A minibinder against a CdiI immunity protein from the Vibrio harveyi group

The starting design is a 73-residue minibinder that rests a helix, its strands and several loops against a CdiI immunity protein domain-containing protein from the Vibrio harveyi group. The structures and effects described here come from computer prediction, not measurement, and real binding may differ.

Target sequence: MTLKHPYSEVDFNVTAAFCLGGFNIYDREESLGEYLDQFDPNDYEQLSILLDERLFESRMKNGYLPEHKKVIMNVLKEALIDEDYDFEAILQDDDDHYFCLPWDWIIENPRGFFEFVYLKMYEKWAELIVADGLTVTKPEEISSIANN

Starting binder sequence: QSRFFNFEGIMQLLEEFDSIKDVEKKLDEVLPAGVIVRIRPSPSGDPNRRLIEVLDENENLLASKEITVREAQ

The two are predicted to dock like this:
Amino acid sequence: MTLKHPYSEVDFNVTAAFCLGGFNIYDREESLGEYLDQFDPNDYEQLSILLDERLFESRMKNGYLPEHKKVIMNVLKEALIDEDYDFEAILQDDDDHYFCLPWDWIIENPRGFFEFVYLKMYEKWAELIVADGLTVTKPEEISSIANN
Amino acid sequence: QSRFFNFEGIMQLLEEFDSIKDVEKKLDEVLPAGVIVRIRPSPSGDPNRRLIEVLDENENLLASKEITVREAQ
Repeated sequence: MTLKHPYSEVDFNVTAAFCLGGFNIYDREESLGEYLDQFDPNDYEQLSILLDERLFESRMKNGYLPEHKKVIMNVLKEALIDEDYDFEAILQDDDDHYFCLPWDWIIENPRGFFEFVYLKMYEKWAELIVADGLTVTKPEEISSIANN
Repeated sequence: QSRFFNFEGIMQLLEEFDSIKDVEKKLDEVLPAGVIVRIRPSPSGDPNRRLIEVLDENENLLASKEITVREAQ
């Protein structure tokens, strides 16, 4: 498959960390960072508001197709079913790769954070993905913590 | 139908700004989630210019543009 980034000729190759892009404050510490520091990412009502703003309601209306959404959900699903996947590692600051989360954010349950993100992706995207003739895994089928 | 207008076309919306904070706000309005934005000194050495780079998670360059920031220092 040669799926491309929206508005680009670059191949769409993403990881479970995709959802963190909207929270990356590298080089935007005094604007986006100050804004995001007002929120508690461990409060899932607040996190839901931020995900709506930074992930689902992209300000660019970026043209993510159902195929993109499927890929994003699938890479996150693959990480969630892997009981050895290290979600804490992908949350760490990485100056060499231009990544950092807001300084005041301490995510207490990394795996639970990404499970919540998958739940929200399913809520927002599942019907669109299925309407396009694609399949998507239900959250209850990948709740690895409960079964392992 | 082609689903891409390249990032260069989107970057044309960036011209002049009063401050880095204004640049960041505009970038948030026009760029998709899941990209890395890097704001670098201009290669020209002009202290009122910045090089904006947009990268994917694998650090592939999606777009770049030099812009003017009046209060960059």

The binder's Phe5, Phe7 and Ile10 gather around target Tyr7. From its second helix, Glu24 lies against target Arg28, and Asp28 forms salt bridges with target Arg28 and Arg54. Binder Ile36, Arg38, Leu55 and Glu59 all meet target Tyr98. Each mutant below is made from the working design, the best binder so far, and compared with it.

Following K21A + I36E, the binder is predicted to bind more weakly. Its Lys21, in the second helix, only grazes target Glu30 and Ser31, while Ile36, in the first strand, rests on target Tyr98. The mutant cannot be placed reliably. Trading a hydrophobic contact for a charge may be costly, but the two changes are not separated.

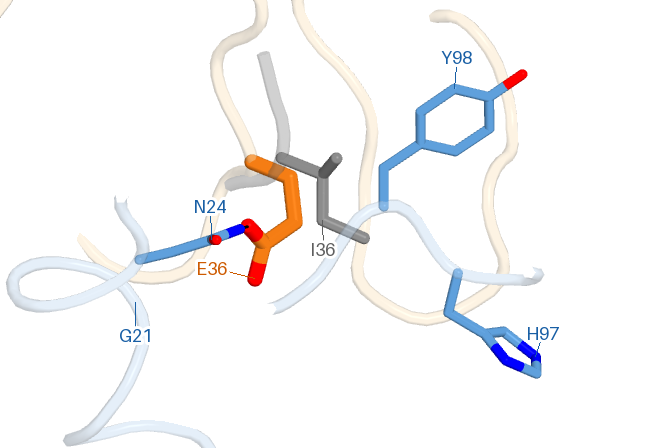
I36E near target Gly21, Asn24, His97 and Tyr98, with the old side chain gray, the new one orange and target residues blue. Throughout, dashed lines are the polar contacts of just the one model drawn; some don't hold up in repeat predictions, and the text doesn't count them.

With E59F, binding is expected to decrease. The binder's loop residue Glu59 hydrogen-bonds to target His97 and lies against both it and Tyr98. Phenylalanine cannot make that bond, which may be why no dependable pose emerges.

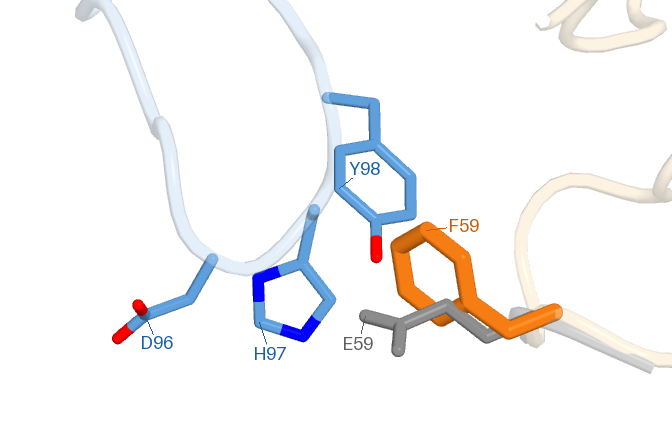
E59F beside target Asp96, His97 and Tyr98.

Provided E57P is present, the binder's modelled hold loosens. Glu57, in the same loop, touches target Val14 and hydrogen-bonds to Thr15, including its backbone. The mutant's position is uncertain; proline lacks the carboxylate and restricts the backbone, and either could matter.

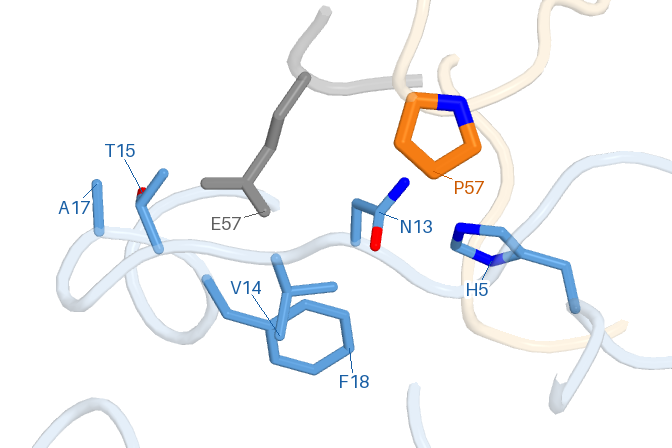
E57P near target His5, Asn13, Val14 and Thr15.

Against the working design, F5N keeps predicted affinity about level. Binder Phe5, in the N-terminal loop, leans on target Tyr7. That contact seems to add little in this arrangement, though the mutant has no trustworthy pose to confirm it. The starting design stays.

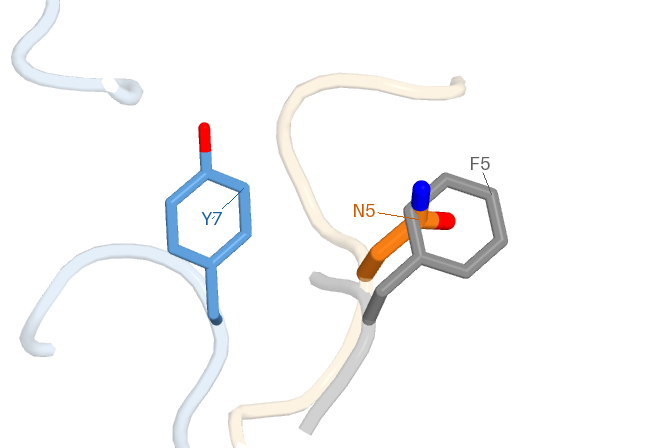
F5N beside target Tyr7.

Following E24Y + E29Q, the binder is predicted to bind more strongly, and this becomes the working design. Both changes lie in the second helix. Binder Glu24 touches target Arg28 and hydrogen-bonds to Ser31; tyrosine instead hydrogen-bonds to target Asp27 and lies against Asp27 and Arg28. Binder Glu29 skims target Arg59, while glutamine makes no lasting contact.

The binder also shifts: its Ala33 meets target Arg54 and its Asp56 hydrogen-bonds to target His5, while its Phe7 and Ile10 leave target Tyr7. Shedding negative charge may suit this acidic target, but neither change can be credited alone.

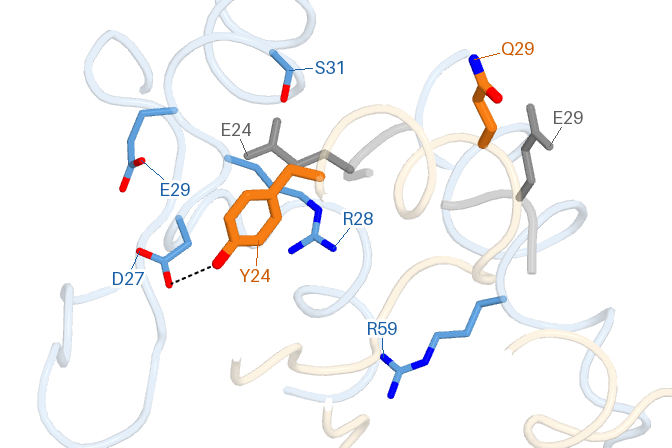
E24Y + E29Q with target Asp27, Arg28, Glu29, Ser31 and Arg59.

Once A33G is introduced, binding is expected to fall sharply. The binder's loop residue Ala33 sits against target Arg54 and makes a backbone hydrogen bond to Ser58. The mutant finds no convincing pose. Glycine could keep the bond, so the lost methyl group or added flexibility is the likelier cause.

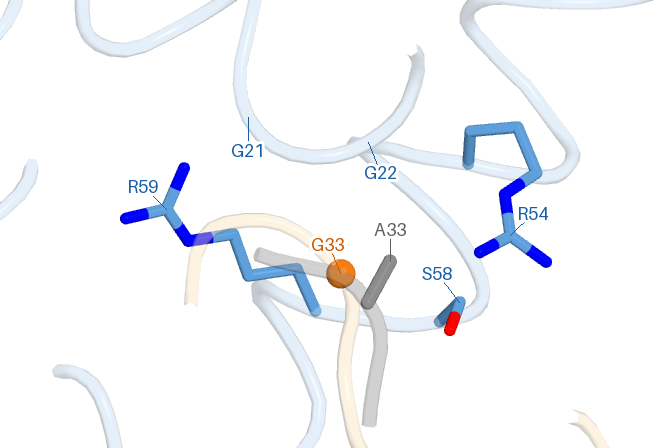
A33G near target Arg54, Ser58 and Arg59.

With R38Q present, the predicted hold loosens greatly. Arg38, in the binder's first strand, lies against target Tyr98. A long, positive side chain suits an aromatic ring, and the shorter, neutral glutamine probably cannot stand in for it, although the mutant's placement is unresolved.

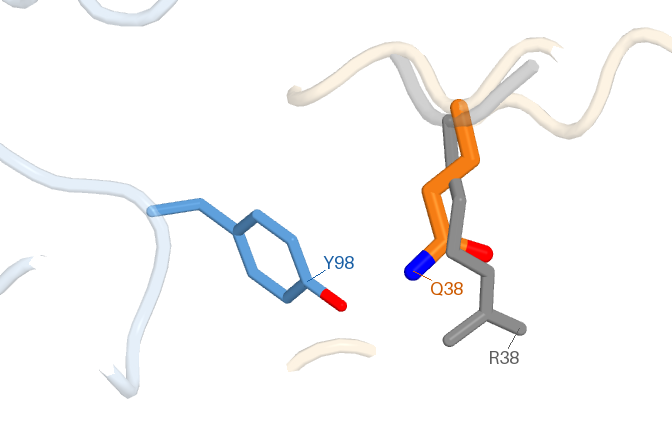
R38Q beside target Tyr98, with the mutant laid onto the earlier pose.

With the working design as the baseline, L27Y lowers predicted affinity. Leu27, in the binder's second helix, only brushes target Arg28, and the mutant has no reliable pose. So faint a contact does not explain the loss; the larger ring may disturb the binder's own packing.

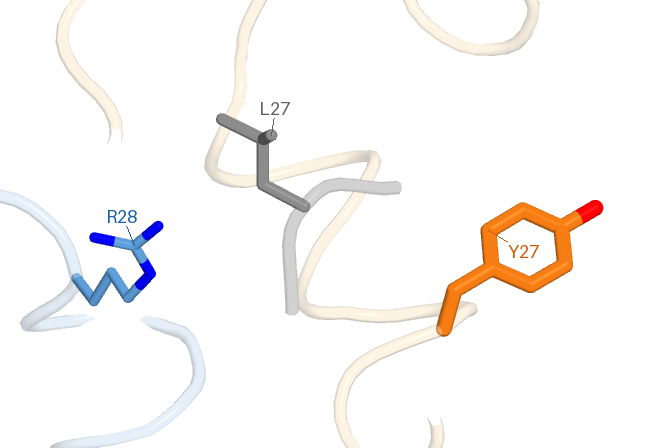
L27Y beside target Arg28, with the mutant laid onto the earlier pose.

Following F5Q + N60L, the binder is predicted to bind far more weakly. Its Phe5 now rests on target Lys61 and Asn62, and its loop residue Asn60 on target Val10. The mutant cannot be positioned with confidence, and either change could be responsible. Because Phe5 has new neighbours, the earlier tolerance of asparagine need not apply.

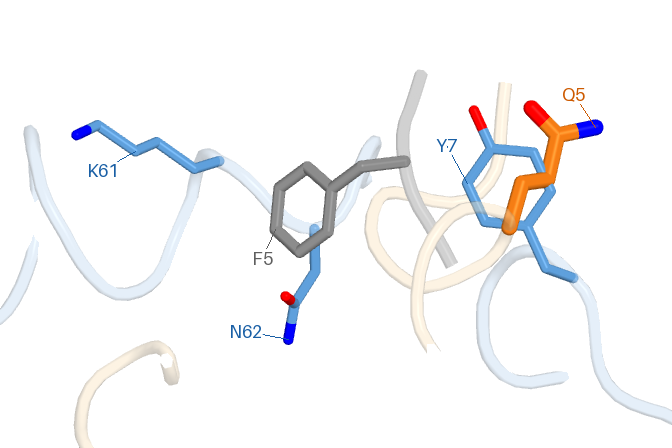
F5Q near target Tyr7, Lys61 and Asn62, with the mutant laid onto the earlier pose.

Once Y24H is made, binding is expected to increase greatly, and the mutant becomes the working design. Like tyrosine, binder His24 lies against target Asp27 and Arg28, but it hydrogen-bonds to the backbone of Asp27, reaches target Glu30 and uses its own backbone to bond with target Ser31. The smaller polar ring plausibly lets the helix settle closer to this loop.

The pose moves again. Binder Lys21 gains a salt bridge with target Glu34, binder Phe4 meets target Gly63, and binder Phe7 returns to target Tyr7. The binder's Asp56 and Leu62 give up target His5, and Leu62 also leaves target Val10.

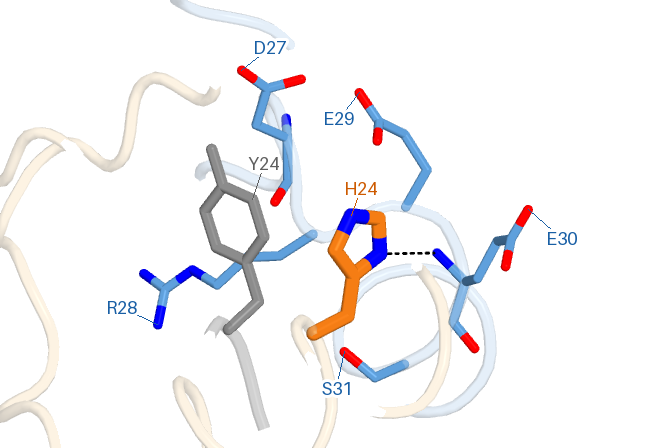
Y24H with target Asp27, Arg28, Glu29, Glu30 and Ser31.

Provided D28T + I39Y is present, the modelled hold loosens greatly. Binder Asp28 forms a salt bridge with target Arg28 and hydrogen-bonds to Ser31 and the backbone of Leu32. Ile39, in the binder's first strand, touches target Asp27 and bonds to it through the backbone. No dependable pose remains. Threonine cannot form the salt bridge, but tyrosine's bulk could also be responsible.

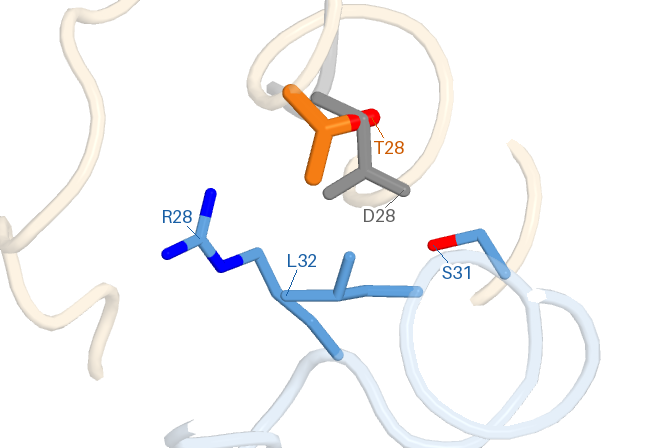
D28T near target Arg28, Ser31 and Leu32, with the mutant laid onto the earlier pose.

Relative to the working design, G34A + R38F lowers predicted affinity sharply. The binder's loop residue Gly34 skims target Gly21, Gly22 and Arg59, and its Arg38 now hydrogen-bonds to target Tyr98 as well as lying against it. The mutant's placement is uncertain. Losing arginine fits the R38Q result, though alanine might also strain the loop.

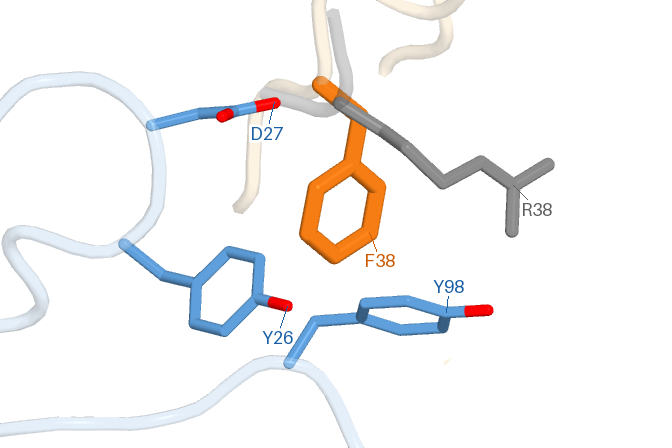
R38F near target Tyr26, Asp27 and Tyr98.

Following L62E, the binder is predicted to bind much more weakly. Leu62, in its third strand, now rests on target Tyr7. No reliable pose is found, perhaps because a carboxylate is a poor partner for a ring that suits a hydrophobic neighbour.

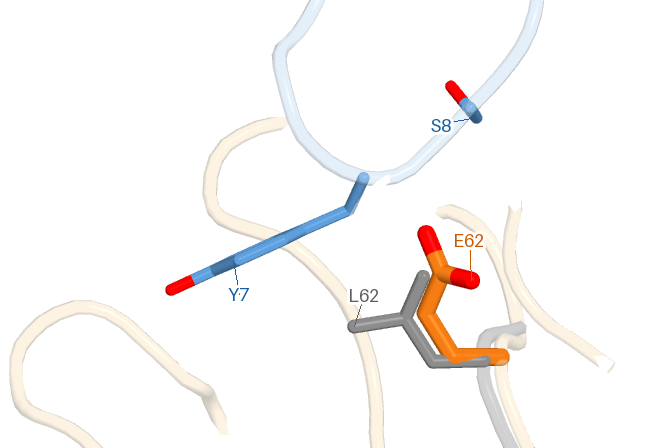
L62E beside target Tyr7 and Ser8, with the mutant laid onto the earlier pose.

Once I39H + E59L is considered, binding is expected to drop steeply. Binder His39 hardly reaches target Asp27 and loses isoleucine's backbone bond. Binder Leu59 still lies against target His97 and Tyr98, but lacks glutamate's hydrogen bond to His97. The binder shifts, picking up contacts with target Tyr7, Thr15 and Tyr64 while losing, among others, its Lys21 salt bridge and the His24 bond to target Asp27. These lost polar links may explain the drop, without showing which change drives it.

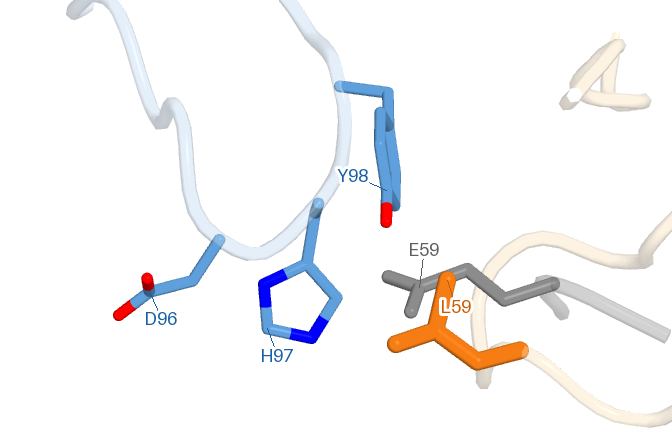
E59L beside target Asp96, His97 and Tyr98.

With Q1V present, the predicted hold stays about the same, and the change is not kept. Binder Gln1 only grazes target Lys4, His5, Ser8 and Glu9, and valine makes no steady contact. The chain's tip appears to contribute little.

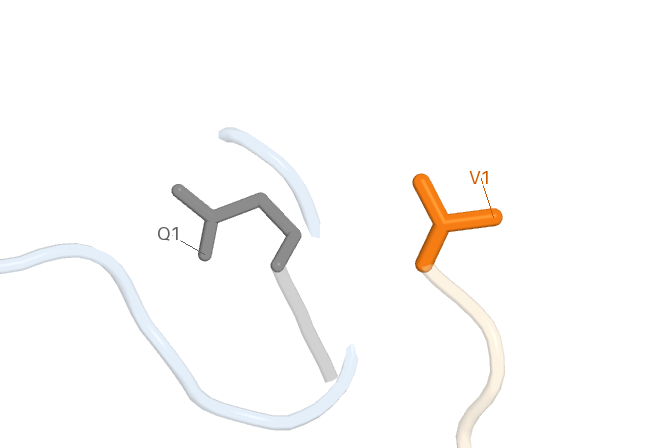
Q1V, with the old binder laid onto the new pose and no target residue close enough to draw.

Against the working design, R3Y lowers predicted affinity. Neither side chain at this binder loop position touches the target consistently, though binder Glu57 loses a hydrogen bond to target His5. The effect seems indirect, and the local contacts do not account for it.

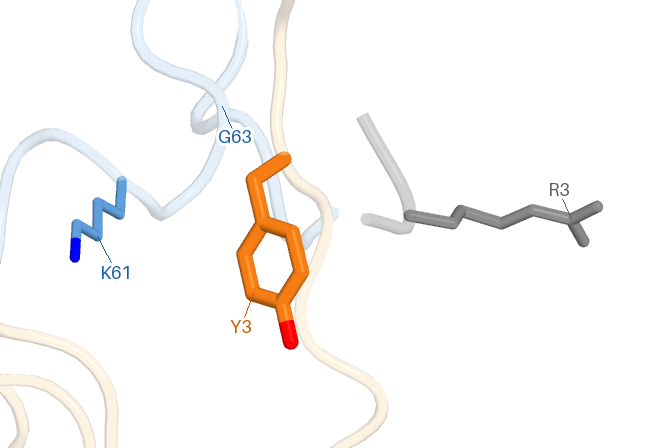
R3Y near target Lys61 and Gly63, with the old binder laid onto the new pose.

Following F5D, the binder is predicted to bind far more weakly. Its Phe5 rests on target Asn62, whereas aspartate finds no stable partner. Binder Phe4 also leaves target Gly63, and binder Glu57 loses its bond to target His5. In this pose the ring may anchor the N-terminal loop, and the added charge may be unwelcome too.

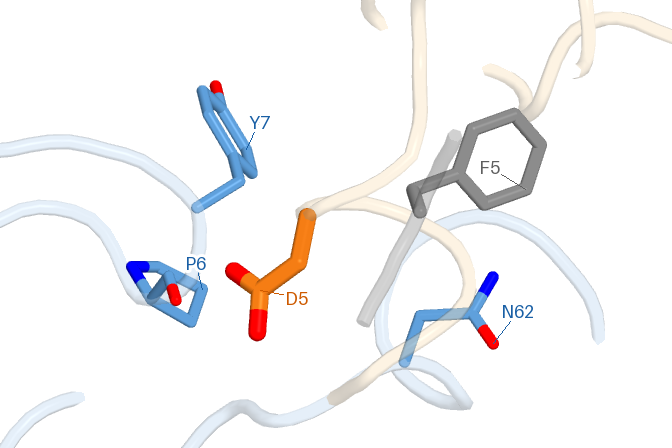
F5D near target Pro6, Tyr7 and Asn62.

Once I39T is made, binding is expected to increase, giving a new working design. Binder Thr39 keeps the backbone hydrogen bond to target Asp27 but drops isoleucine's packing against it. Threonine retains the branched shape that favors a strand, and being smaller and polar, probably sits more comfortably beside a carboxylate.

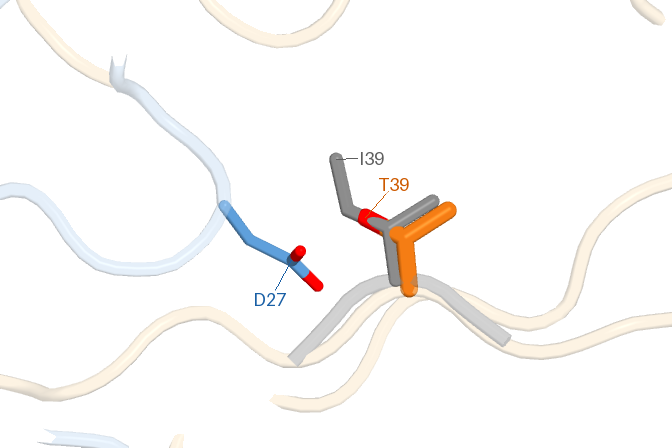
I39T beside target Asp27.

Provided T39H is present, the modelled hold loosens greatly. Binder His39 keeps the backbone bond and also presses against target Asp27, so no lost contact explains the result. Crowding or poorer strand geometry is plausible, and would fit the earlier paired mutants carrying a ring here.

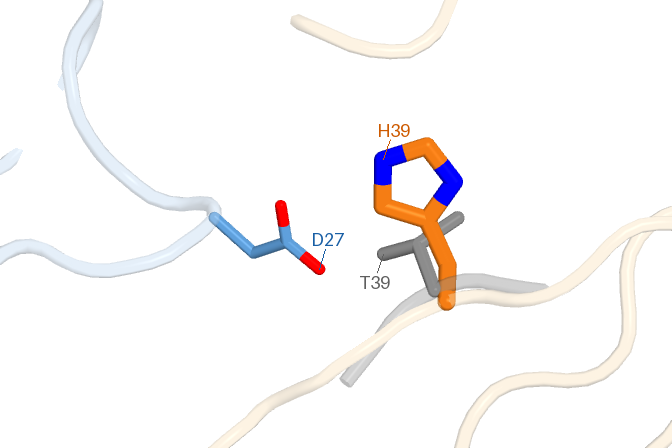
T39H beside target Asp27.

The best design overall is therefore the I39T mutant, which differs from the start by E24H + E29Q + I39T. It is predicted to bind far more strongly than the starting design, with a confidently modelled interface.

Final binder sequence: QSRFFNFEGIMQLLEEFDSIKDVHKKLDQVLPAGVIVRTRPSPSGDPNRRLIEVLDENENLLASKEITVREAQ

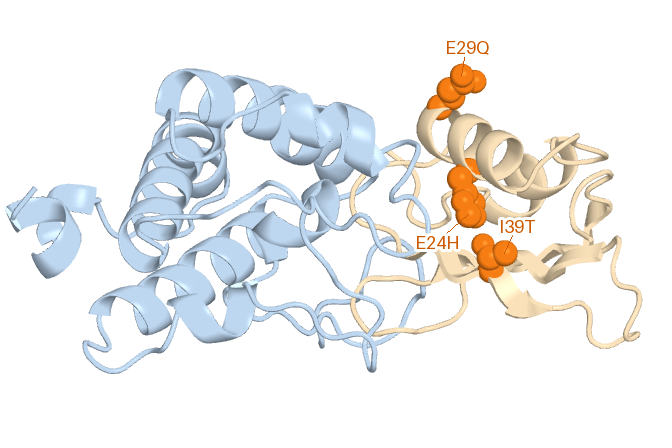
The whole final complex, with the target pale blue, the binder pale orange and side chains that differ from the start as orange spheres.

Along the target's Asp27 to Leu32 stretch, the predictions favor compact polar side chains on the binder: histidine at 24, and threonine rather than a ring at 39. Binder Asp28 makes a salt bridge and hydrogen bonds here, although it is never changed alone. At target His97 and Tyr98, they favor the binder's long, positive Arg38 and hydrogen-bonding Glu59, with hydrophobic Ile36 alongside on less direct evidence.

Elsewhere the predictions favor keeping binder Ala33 against target Arg54 and Ser58, Leu62 against target Tyr7, Phe5 against target Asn62, and Glu57, which now bonds to target His5 and Arg59. They argue against acidic side chains at binder positions 5 and 62, tyrosine at 3 or 27, glycine at 33, proline at 57, and hydrophobic replacements for Glu59.